# Designing a minibinder for a lipocalin-like protein

The target is a lipocalin-like domain-containing protein from an unclassified Streptomyces.

Target sequence: MPEILVGAWESAQPGSNTTLAYRFTGDGRYAYAGVLTYPRSEQKDDFYLLKTTAVGKVDIDGQQLTLRPSSASTTRKDPRFPGDDYTDRPEPLTPKNFTWAVADEVLTLTGEDDLQFVFLRAAS

Starting binder: MSRRERARRLALKRNEALAILLRLLEEVSDRFRREIAVLYEIAEETGNIKAVLFLLYILLNMITDPEEKNRIKELIKAFEELKEEE

Here is the predicted structure of the unmutated complex.
Amino acid sequence: MPEILVGAWESAQPGSNTTLAYRFTGDGRYAYAGVLTYPRSEQKDDFYLLKTTAVGKVDIDGQQLTLRPSSASTTRKDPRFPGDDYTDRPEPLTPKNFTWAVADEVLTLTGEDDLQFVFLRAAS
Amino acid sequence: MSRRERARRLALKRNEALAILLRLLEEVSDRFRREIAVLYEIAEETGNIKAVLFLLYILLNMITDPEEKNRIKELIKAFEELKEEE
């Protein structure tokens, strides 16, 4: 595991309503979280929440980065349709392939069709 | 290009992206249908392009079906274009 990748990386919307985050550890493991909390009205209990998490191993081969999840789950909360809520619903453990680059404390993961995901190094 | 012509082009691009969302809502598996409906709600009612894009990024990480993934990628590109023109 390259030392420059080790640590926490975040791509967050101002106002902290939505976060995409990765953490890589020196032993070749990762954690992922994608969280959106969206207010729907002026009432604080009228929102939508989607939270997905994954953990597993990360394989690095030069500039190639492969995420191999060992666990993945999703939580949904929607007070307008509470019967559709779930907590820690299991998700498929599909490998994710990226090209990675780090420059000036910015991590860029480039996926299929050259879609780029940009993260800033976070404290942790 | 005039300010009126730019506004018209943005409105047409927005309507096209919304049409893609509506079609996806009919085609997506039950597993993700609520998320697509929320995407449409955010995009149509508020125009909060950043929130739409972040939810699309989360969905792209979750979805494994190739046709659904391609639709999500198409939506990301459409909303990224809208974000650049604002």

All structures and binding outcomes here are computational predictions, and none comes from an assay.

## Trial 1

The starting binder is the first reference, the running best. Its Glu35 hydrogen-bonds to target Tyr48, touches Leu50 and pairs with Arg76, while its Lys73 forms salt bridges with target Glu112 and Asp113 beside Leu115. Do Glu35 to Ala and Lys73 to Gln improve predicted binding?

No, they bring a large regression, with no reliable bound structure. Both remove a charge that complements the target, but their effects cannot be separated.

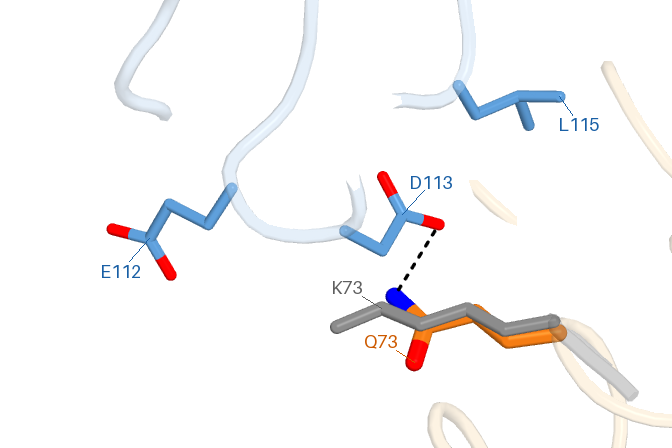
Lys73 to Gln near target Glu112, Asp113 and Leu115, with the old side chain gray, the new one orange and target residues blue. Dashes in these pictures mark polar contacts in a single prediction; a bond that most other predictions lack is treated as absent in the text.

## Trial 2

Binder Phe32 and Lys69 graze target Arg89 and Glu112 respectively, Glu41 pairs with target Arg40 and Arg80, and Leu55 rests on target Leu36. Do Phe32 to His, Glu41 to Arg, Leu55 to Glu and Lys69 to Phe improve complementarity?

No, predicted binding worsens sharply and no convincing complex emerges. Plausible causes include an arginine facing target arginines and a carboxylate in a hydrophobic patch.

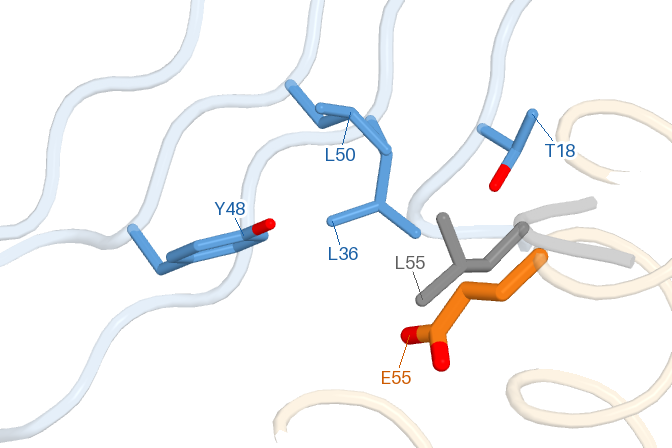
Leu55 to Glu near target Leu36, Tyr48 and Leu50.

## Trial 3

Suppose Leu55 to Val alone is introduced at that contact with target Leu36. What happens to binding?

It is predicted to weaken greatly. Valine still touches Leu36, but binder Ile58 loses that residue and binder Phe54 loses target Gln13. Being hydrophobic is apparently not enough: valine is shorter, branches close to the backbone and is less suited to a helix.

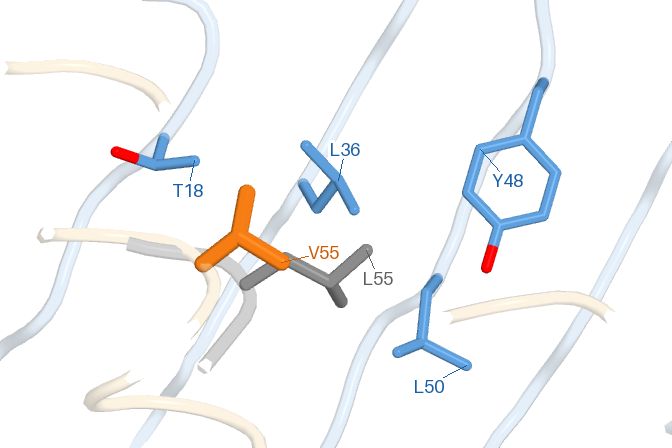
Leu55 to Val near target Leu36, Tyr48 and Leu50.

## Trial 4

Binder Glu35 meets target Tyr48, Leu50 and Arg76. Does Glu35 to Ile weaken the interaction?

Yes, the predicted loss is large, and the binder finds no dependable placement. Isoleucine might suit Leu50, but it cannot hydrogen-bond to the tyrosine or arginine. Like the earlier alanine, it probably leaves these groups without a polar partner.

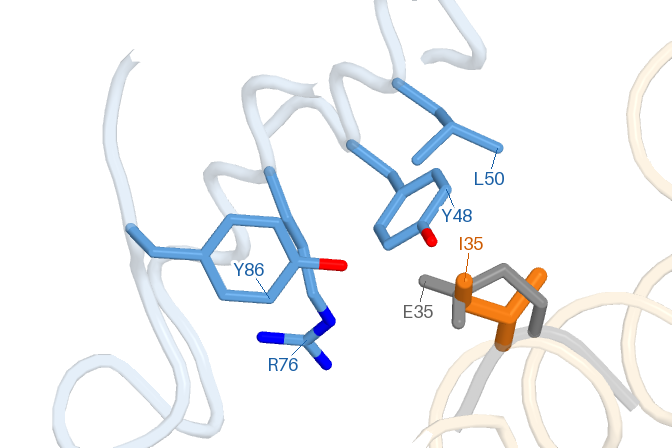
Glu35 to Ile near target Tyr48, Leu50, Arg76 and Tyr86.

## Trial 5

Binder Ile58 lies against target Leu20, Gly34, Val35 and Leu36, and Lys73 pairs with target Glu112 and Asp113. With Ile58 to Asp and Lys73 to Glu, is binding tighter, looser or the same?

Much looser, by prediction, with no trustworthy pose. One replacement puts a charge on a nonpolar surface and the other sets an acid against acids. Either could be enough.

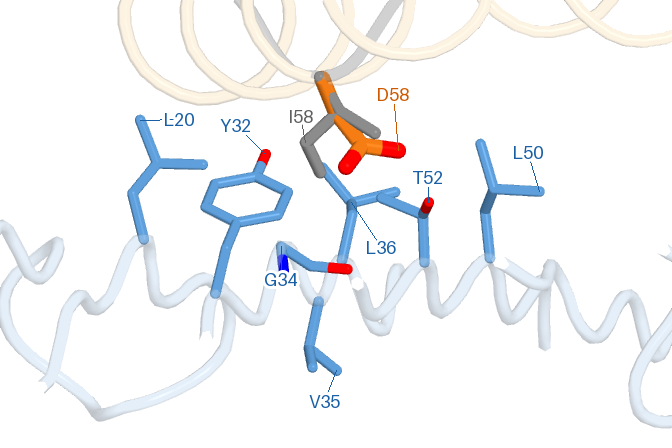
Ile58 to Asp, with the variant laid onto the reference pose, near target Leu20, Gly34, Val35 and Leu36.

## Trial 6

Binder Asn61 touches target Tyr32 and makes a backbone hydrogen bond with Lys96, while binder Lys73 bridges to target Glu112 and Asp113. Asn61 to His with Lys73 to Asn: keep or toss?

Toss; predicted binding worsens. His61 adds a hydrogen bond to target Tyr22 and packing on Phe117, and Asn73 hydrogen-bonds to Asp113. However, the salt bridges disappear and binder Ile58 loses target Leu20 and Leu36, which may outweigh the gains.

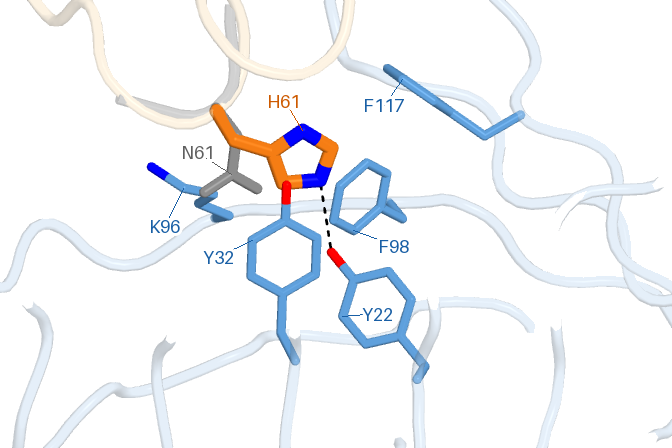
Asn61 to His near target Tyr22, Tyr32, Lys96 and Phe117.

## Trial 7

Binder Glu80, in the fourth helix, has no lasting contact with the target. Does Glu80 to Arg represent an improvement?

Yes, a predicted improvement, and this becomes the reference. The arginine hydrogen-bonds to the backbone of target Gln116. Binder Tyr57 also gains a hydrogen bond to target Tyr22, and binder Leu60 meets Phe117. A long hydrogen-bond donor probably anchors this edge of the interface as glutamate cannot.

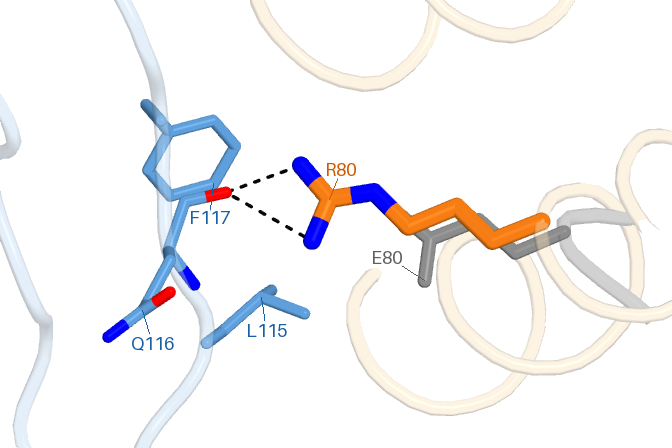
Glu80 to Arg near target Leu115, Gln116 and Phe117.

## Trial 8

Binder Met62 touches target Thr52 and Thr74, and Lys73 now rests on target Asp113 and Leu115 without a salt bridge. Do Met62 to Val and Lys73 to Arg improve the fit?

Yes, predicted binding improves, and both join the reference. Val62 contacts Thr52 and Glu91, while Arg73 keeps Leu115 and forms a salt bridge with Glu112. The restored charge pair is a plausible reason, though valine's compact shape may also contribute.

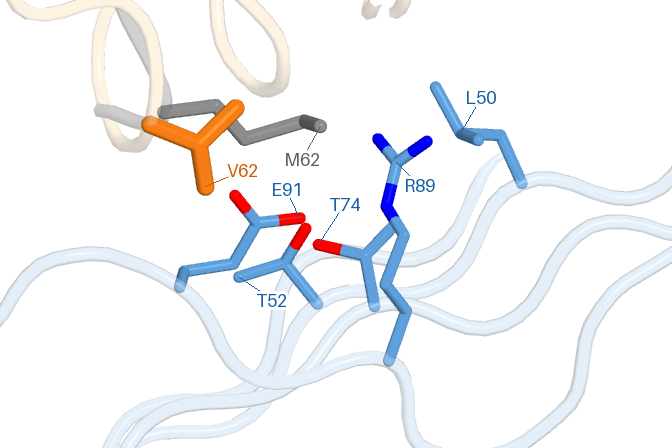
Met62 to Val near target Thr52, Thr74 and Glu91.

## Trial 9

Binder Phe32 skims target Arg89 and Glu91, and Glu35 meets target Tyr48, Leu50 and Arg76. Binder Asn48 touches target Tyr38, and Tyr57 covers target Leu20 and Phe117. What would follow from Phe32 to Tyr, Glu35 to Asn, Asn48 to Asp and Tyr57 to Gln?

Binding would likely improve, so all four are carried forward. Binder Tyr32 hydrogen-bonds to Glu91, Asp48 to Tyr38, and Asn35 to target Tyr48, Arg76 and Tyr86. Gln57 preserves the tyrosine's packing. No single replacement can take the credit, but position 35 appears to need hydrogen bonding more than charge.

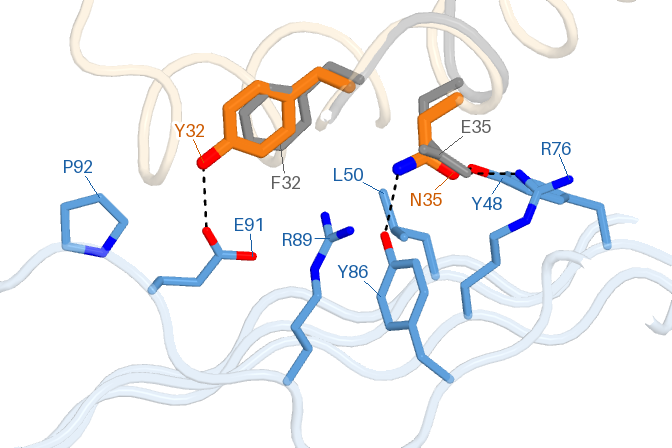
Glu35 to Asn and Phe32 to Tyr near target Tyr48, Arg76, Tyr86 and Glu91.

## Trial 10

Binder Val38 sits on target Tyr48, and binder Thr64 on target Pro92. Do Val38 to Tyr and Thr64 to Ile weaken the interaction?

Yes, the prediction is far weaker. Both keep their partners and the new tyrosine reaches target Arg40, but binder Thr46 loses its hydrogen bond to target Tyr38 and binder Asn35 leaves Leu50. The bulky ring may displace the second helix, although Ile64 could share the blame.

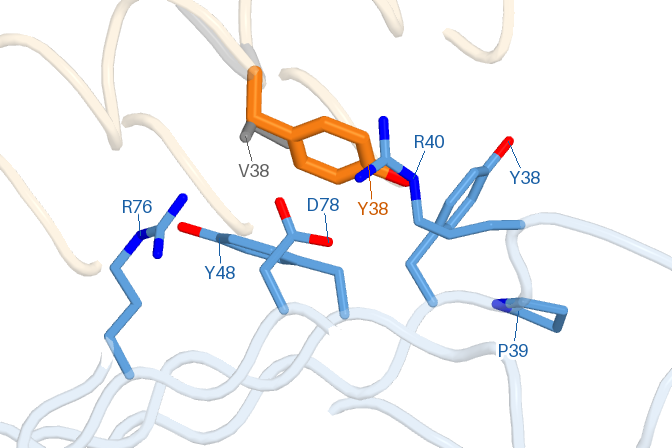
Val38 to Tyr near target Tyr38, Arg40 and Tyr48.

## Trial 11

Binder Ala51 lies against target Tyr38. What is the verdict on Ala51 to Asn: tighter, looser or the same?

About the same in the prediction, so the reference stands. Asn51 adds contact with target Leu36, while binder Asp48 loses its hydrogen bond to Tyr38. The gain and loss may cancel.

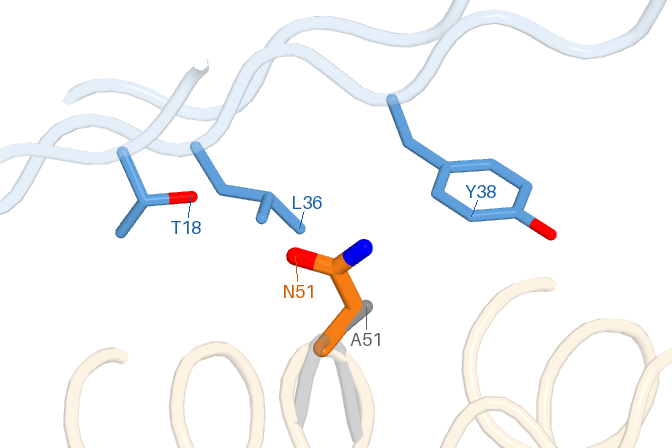
Ala51 to Asn near target Thr18, Leu36 and Tyr38.

## Trial 12

Binder Lys50 hydrogen-bonds to the backbone of target Pro14. Lys50 to Ala: keep or toss?

Toss; predicted binding falls steeply. Alanine touches target Gln13 but cannot make that bond. The binder shifts, and its Arg31 loses target Arg89, suggesting that the lysine helps hold the whole binder in position.

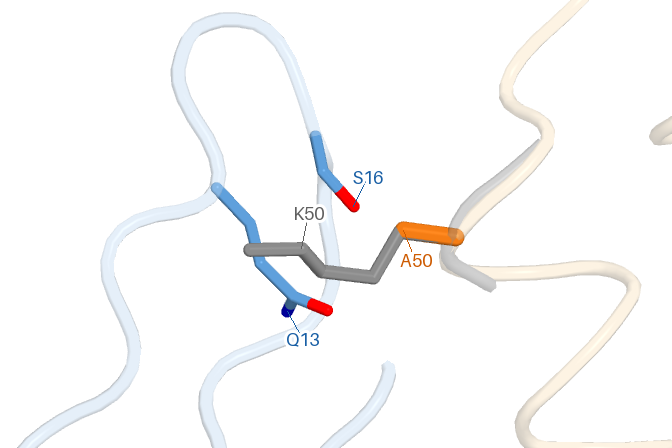
Lys50 to Ala, with the old binder laid onto the new pose, near target Gln13 and Ser16.

## Trial 13

Binder Arg31 lies along target Arg89, hydrogen-bonds to the Pro90 backbone and pairs with Glu91. Binder Gln57 touches target Leu20 and Phe117. Are Arg31 to Tyr and Gln57 to Lys an improvement?

No, they are a large predicted regression. Tyr31 retains Arg89 and Pro90 but gives up the salt bridge. Lys57 keeps its packing while bringing a charge beside nonpolar residues. Either change could account for the loss.

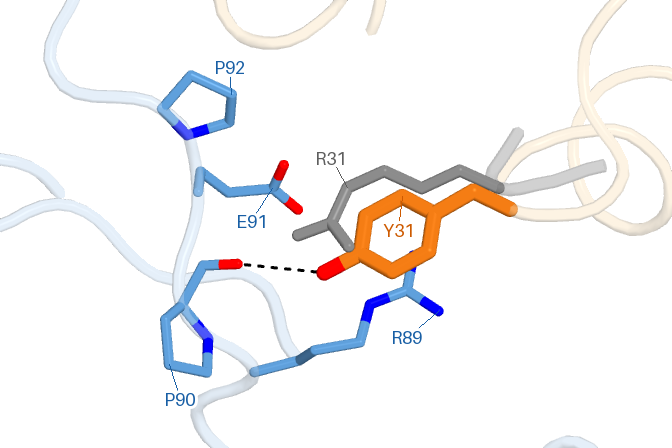
Arg31 to Tyr near target Arg89, Pro90 and Glu91.

## Trial 14

Binder Phe54 covers target Gln13, Pro14, Thr18 and Leu20, and Thr64 touches target Pro92. Binder Arg73 pairs with target Glu112 and Asp113, and Ile76 rests on target Leu115 and Phe117. Do Phe54 to His, Thr64 to Tyr, Arg73 to Asn and Ile76 to Tyr improve complementarity?

No, modelled binding worsens. The tyrosines keep the old contacts, and His54 trades some packing for hydrogen bonds to Thr18 and the Gln13 backbone. Asn73 again offers a hydrogen bond to Asp113 in place of salt bridges, a likely cost that is not isolated here.

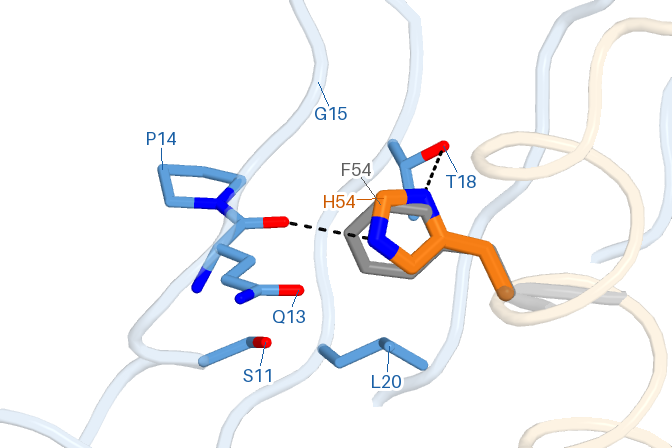
Phe54 to His near target Gln13, Pro14, Thr18 and Leu20.

## Trial 15

Binder Arg31 engages target Arg89, Pro90 and Glu91, and Ala51 touches target Tyr38. Suppose Arg31 to Lys and Ala51 to Gly are introduced. How does binding respond?

It would probably weaken. Lysine keeps the Glu91 salt bridge but loses the hydrogen bond to Pro90, so charge alone may not suffice. Glycine makes only faint contact with target Leu36 and Tyr38 and may also destabilize its helix.

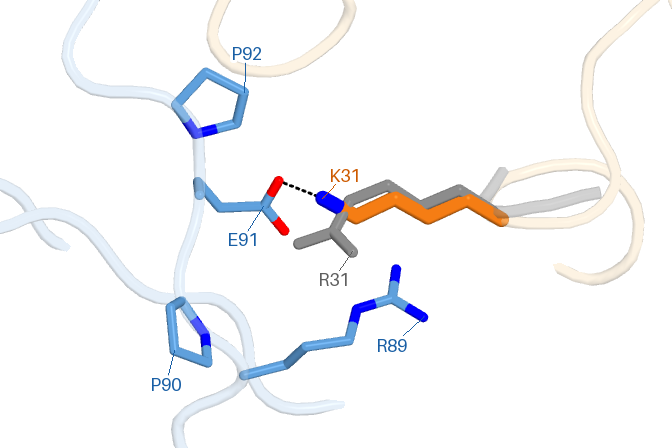
Arg31 to Lys near target Arg89, Pro90 and Glu91.

## Trial 16

Binder Arg31 and Tyr32 both bond to target Glu91, Lys50 bonds to the target Pro14 backbone, and Ala51 meets target Tyr38. Do Arg31 to Gln, Tyr32 to Arg, Lys50 to Ser and Ala51 to Met weaken the interaction?

Yes, severely in the prediction, leaving no credible complex. Shortening Lys50 is costly even alone, so serine is a suspect. The altered contacts around Glu91 and the larger methionine may add to the damage.

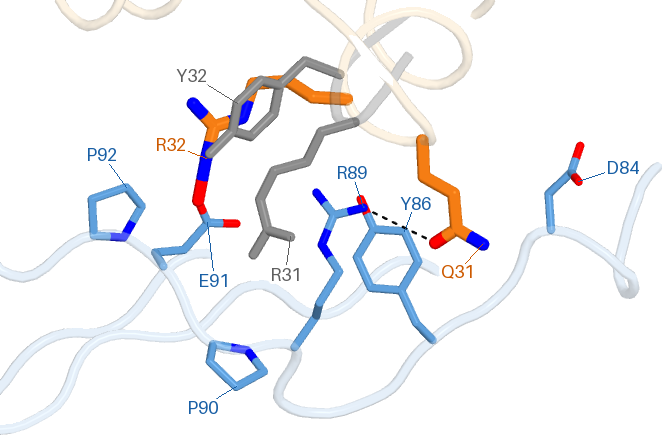
Arg31 to Gln and Tyr32 to Arg near target Arg89, Pro90 and Glu91.

## Trial 17

Binder Arg34 forms a salt bridge with target Asp84. Does Arg34 to Lys leave binding tighter, looser or the same?

Essentially the same, as computed, and the reference is retained. Lysine reproduces both the packing and the salt bridge, so either positive side chain seems adequate here.

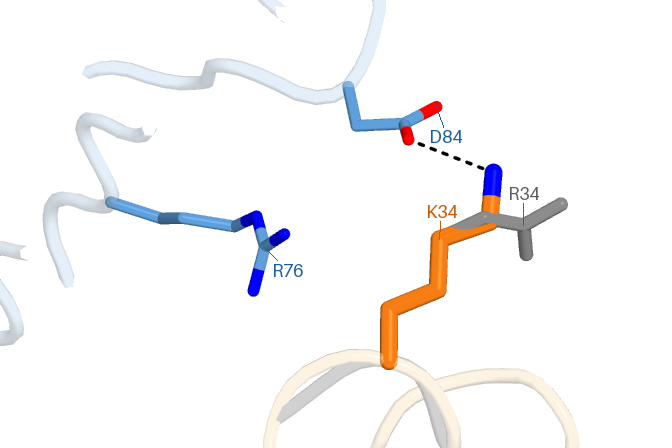
Arg34 to Lys near target Arg76 and Asp84.

## Trial 18

Binder Ile42 and Ala51 both touch target Tyr38. Ile42 to Met with Ala51 to Asn: keep or toss?

Either; predicted binding barely changes, so the reference stays. Both new residues reach target Leu36, but only Met42 keeps Tyr38, which also loses its hydrogen bonds to binder Thr46 and Asp48. Added packing may offset those losses.

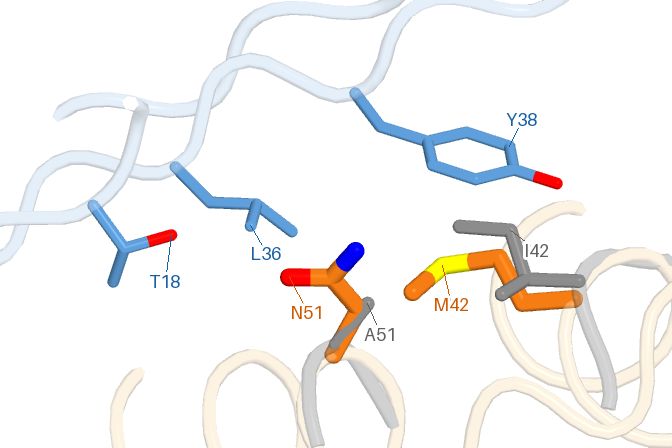
Ala51 to Asn and Ile42 to Met near target Thr18, Leu36 and Tyr38.

## Trial 19

Binder Glu41 pairs with target Arg40 and Arg80. Binder Lys77 touches target Leu115 and hydrogen-bonds to the Asp113 backbone. Do Glu41 to Gln and Lys77 to Arg improve binding?

No, the predicted regression is large, with no well-defined pose. Neutral glutamine cannot form salt bridges with the arginines, making it the likelier cause, though Arg77 is not tested alone.

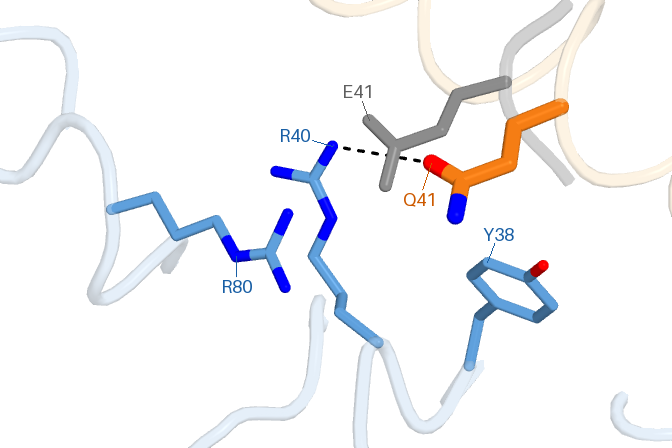
Glu41 to Gln near target Tyr38, Arg40 and Arg80.

## What this target wants

The best design comes from trial 9, with a confidently modelled interface and predicted binding far better than the start. It carries Phe32 to Tyr, Glu35 to Asn, Asn48 to Asp, Tyr57 to Gln, Met62 to Val, Lys73 to Arg and Glu80 to Arg.

Final binder: MSRRERARRLALKRNEALAILLRLLEEVSDRYRRNIAVLYEIAEETGDIKAVLFLLQILLNVITDPEEKNRIRELIKAFRELKEEE

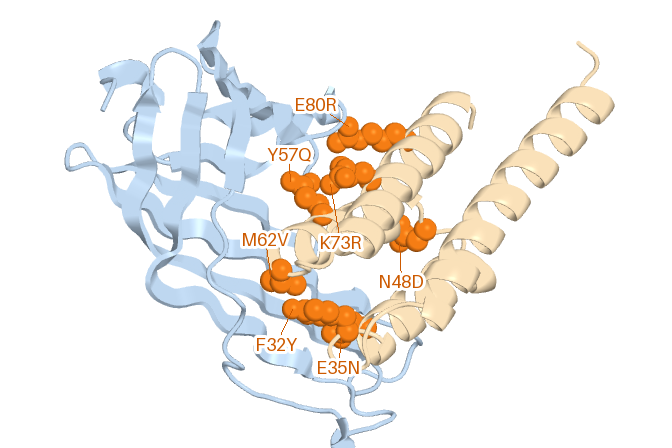
The final complex, with the target pale blue, the binder pale orange and side chains that differ from the start as orange spheres.

The predictions favor a hydrophobic center on the binder's third helix, where Phe54, Leu55 and Ile58 cover the target's strands around Leu20, Leu36 and Leu50. Leu55 has the clearest support, since even valine there is costly.

Around that center, they favor long donors reaching the target backbone: binder Lys50 to Pro14 and binder Arg80 to Gln116, each supported by a single replacement. Binder position 35 needs a polar side chain for target Tyr48 and Arg76, and Asn serves. Position 34 accepts Arg or Lys opposite target Asp84. Evidence from combined replacements also favors binder Arg31 and Tyr32 at target Glu91, an acid at 41 facing target Arg40 and Arg80, and a positive residue at 73 facing target Glu112 and Asp113. Binder positions 42 and 51 tolerate Met and Asn without gain.

The predictions argue against shortening Lys50 or Leu55 and against making position 35 nonpolar. With less certainty, they also disfavor acids in the hydrophobic center, a bulky ring at 38, and neutralizing or reversing the charges at 31, 41 and 73.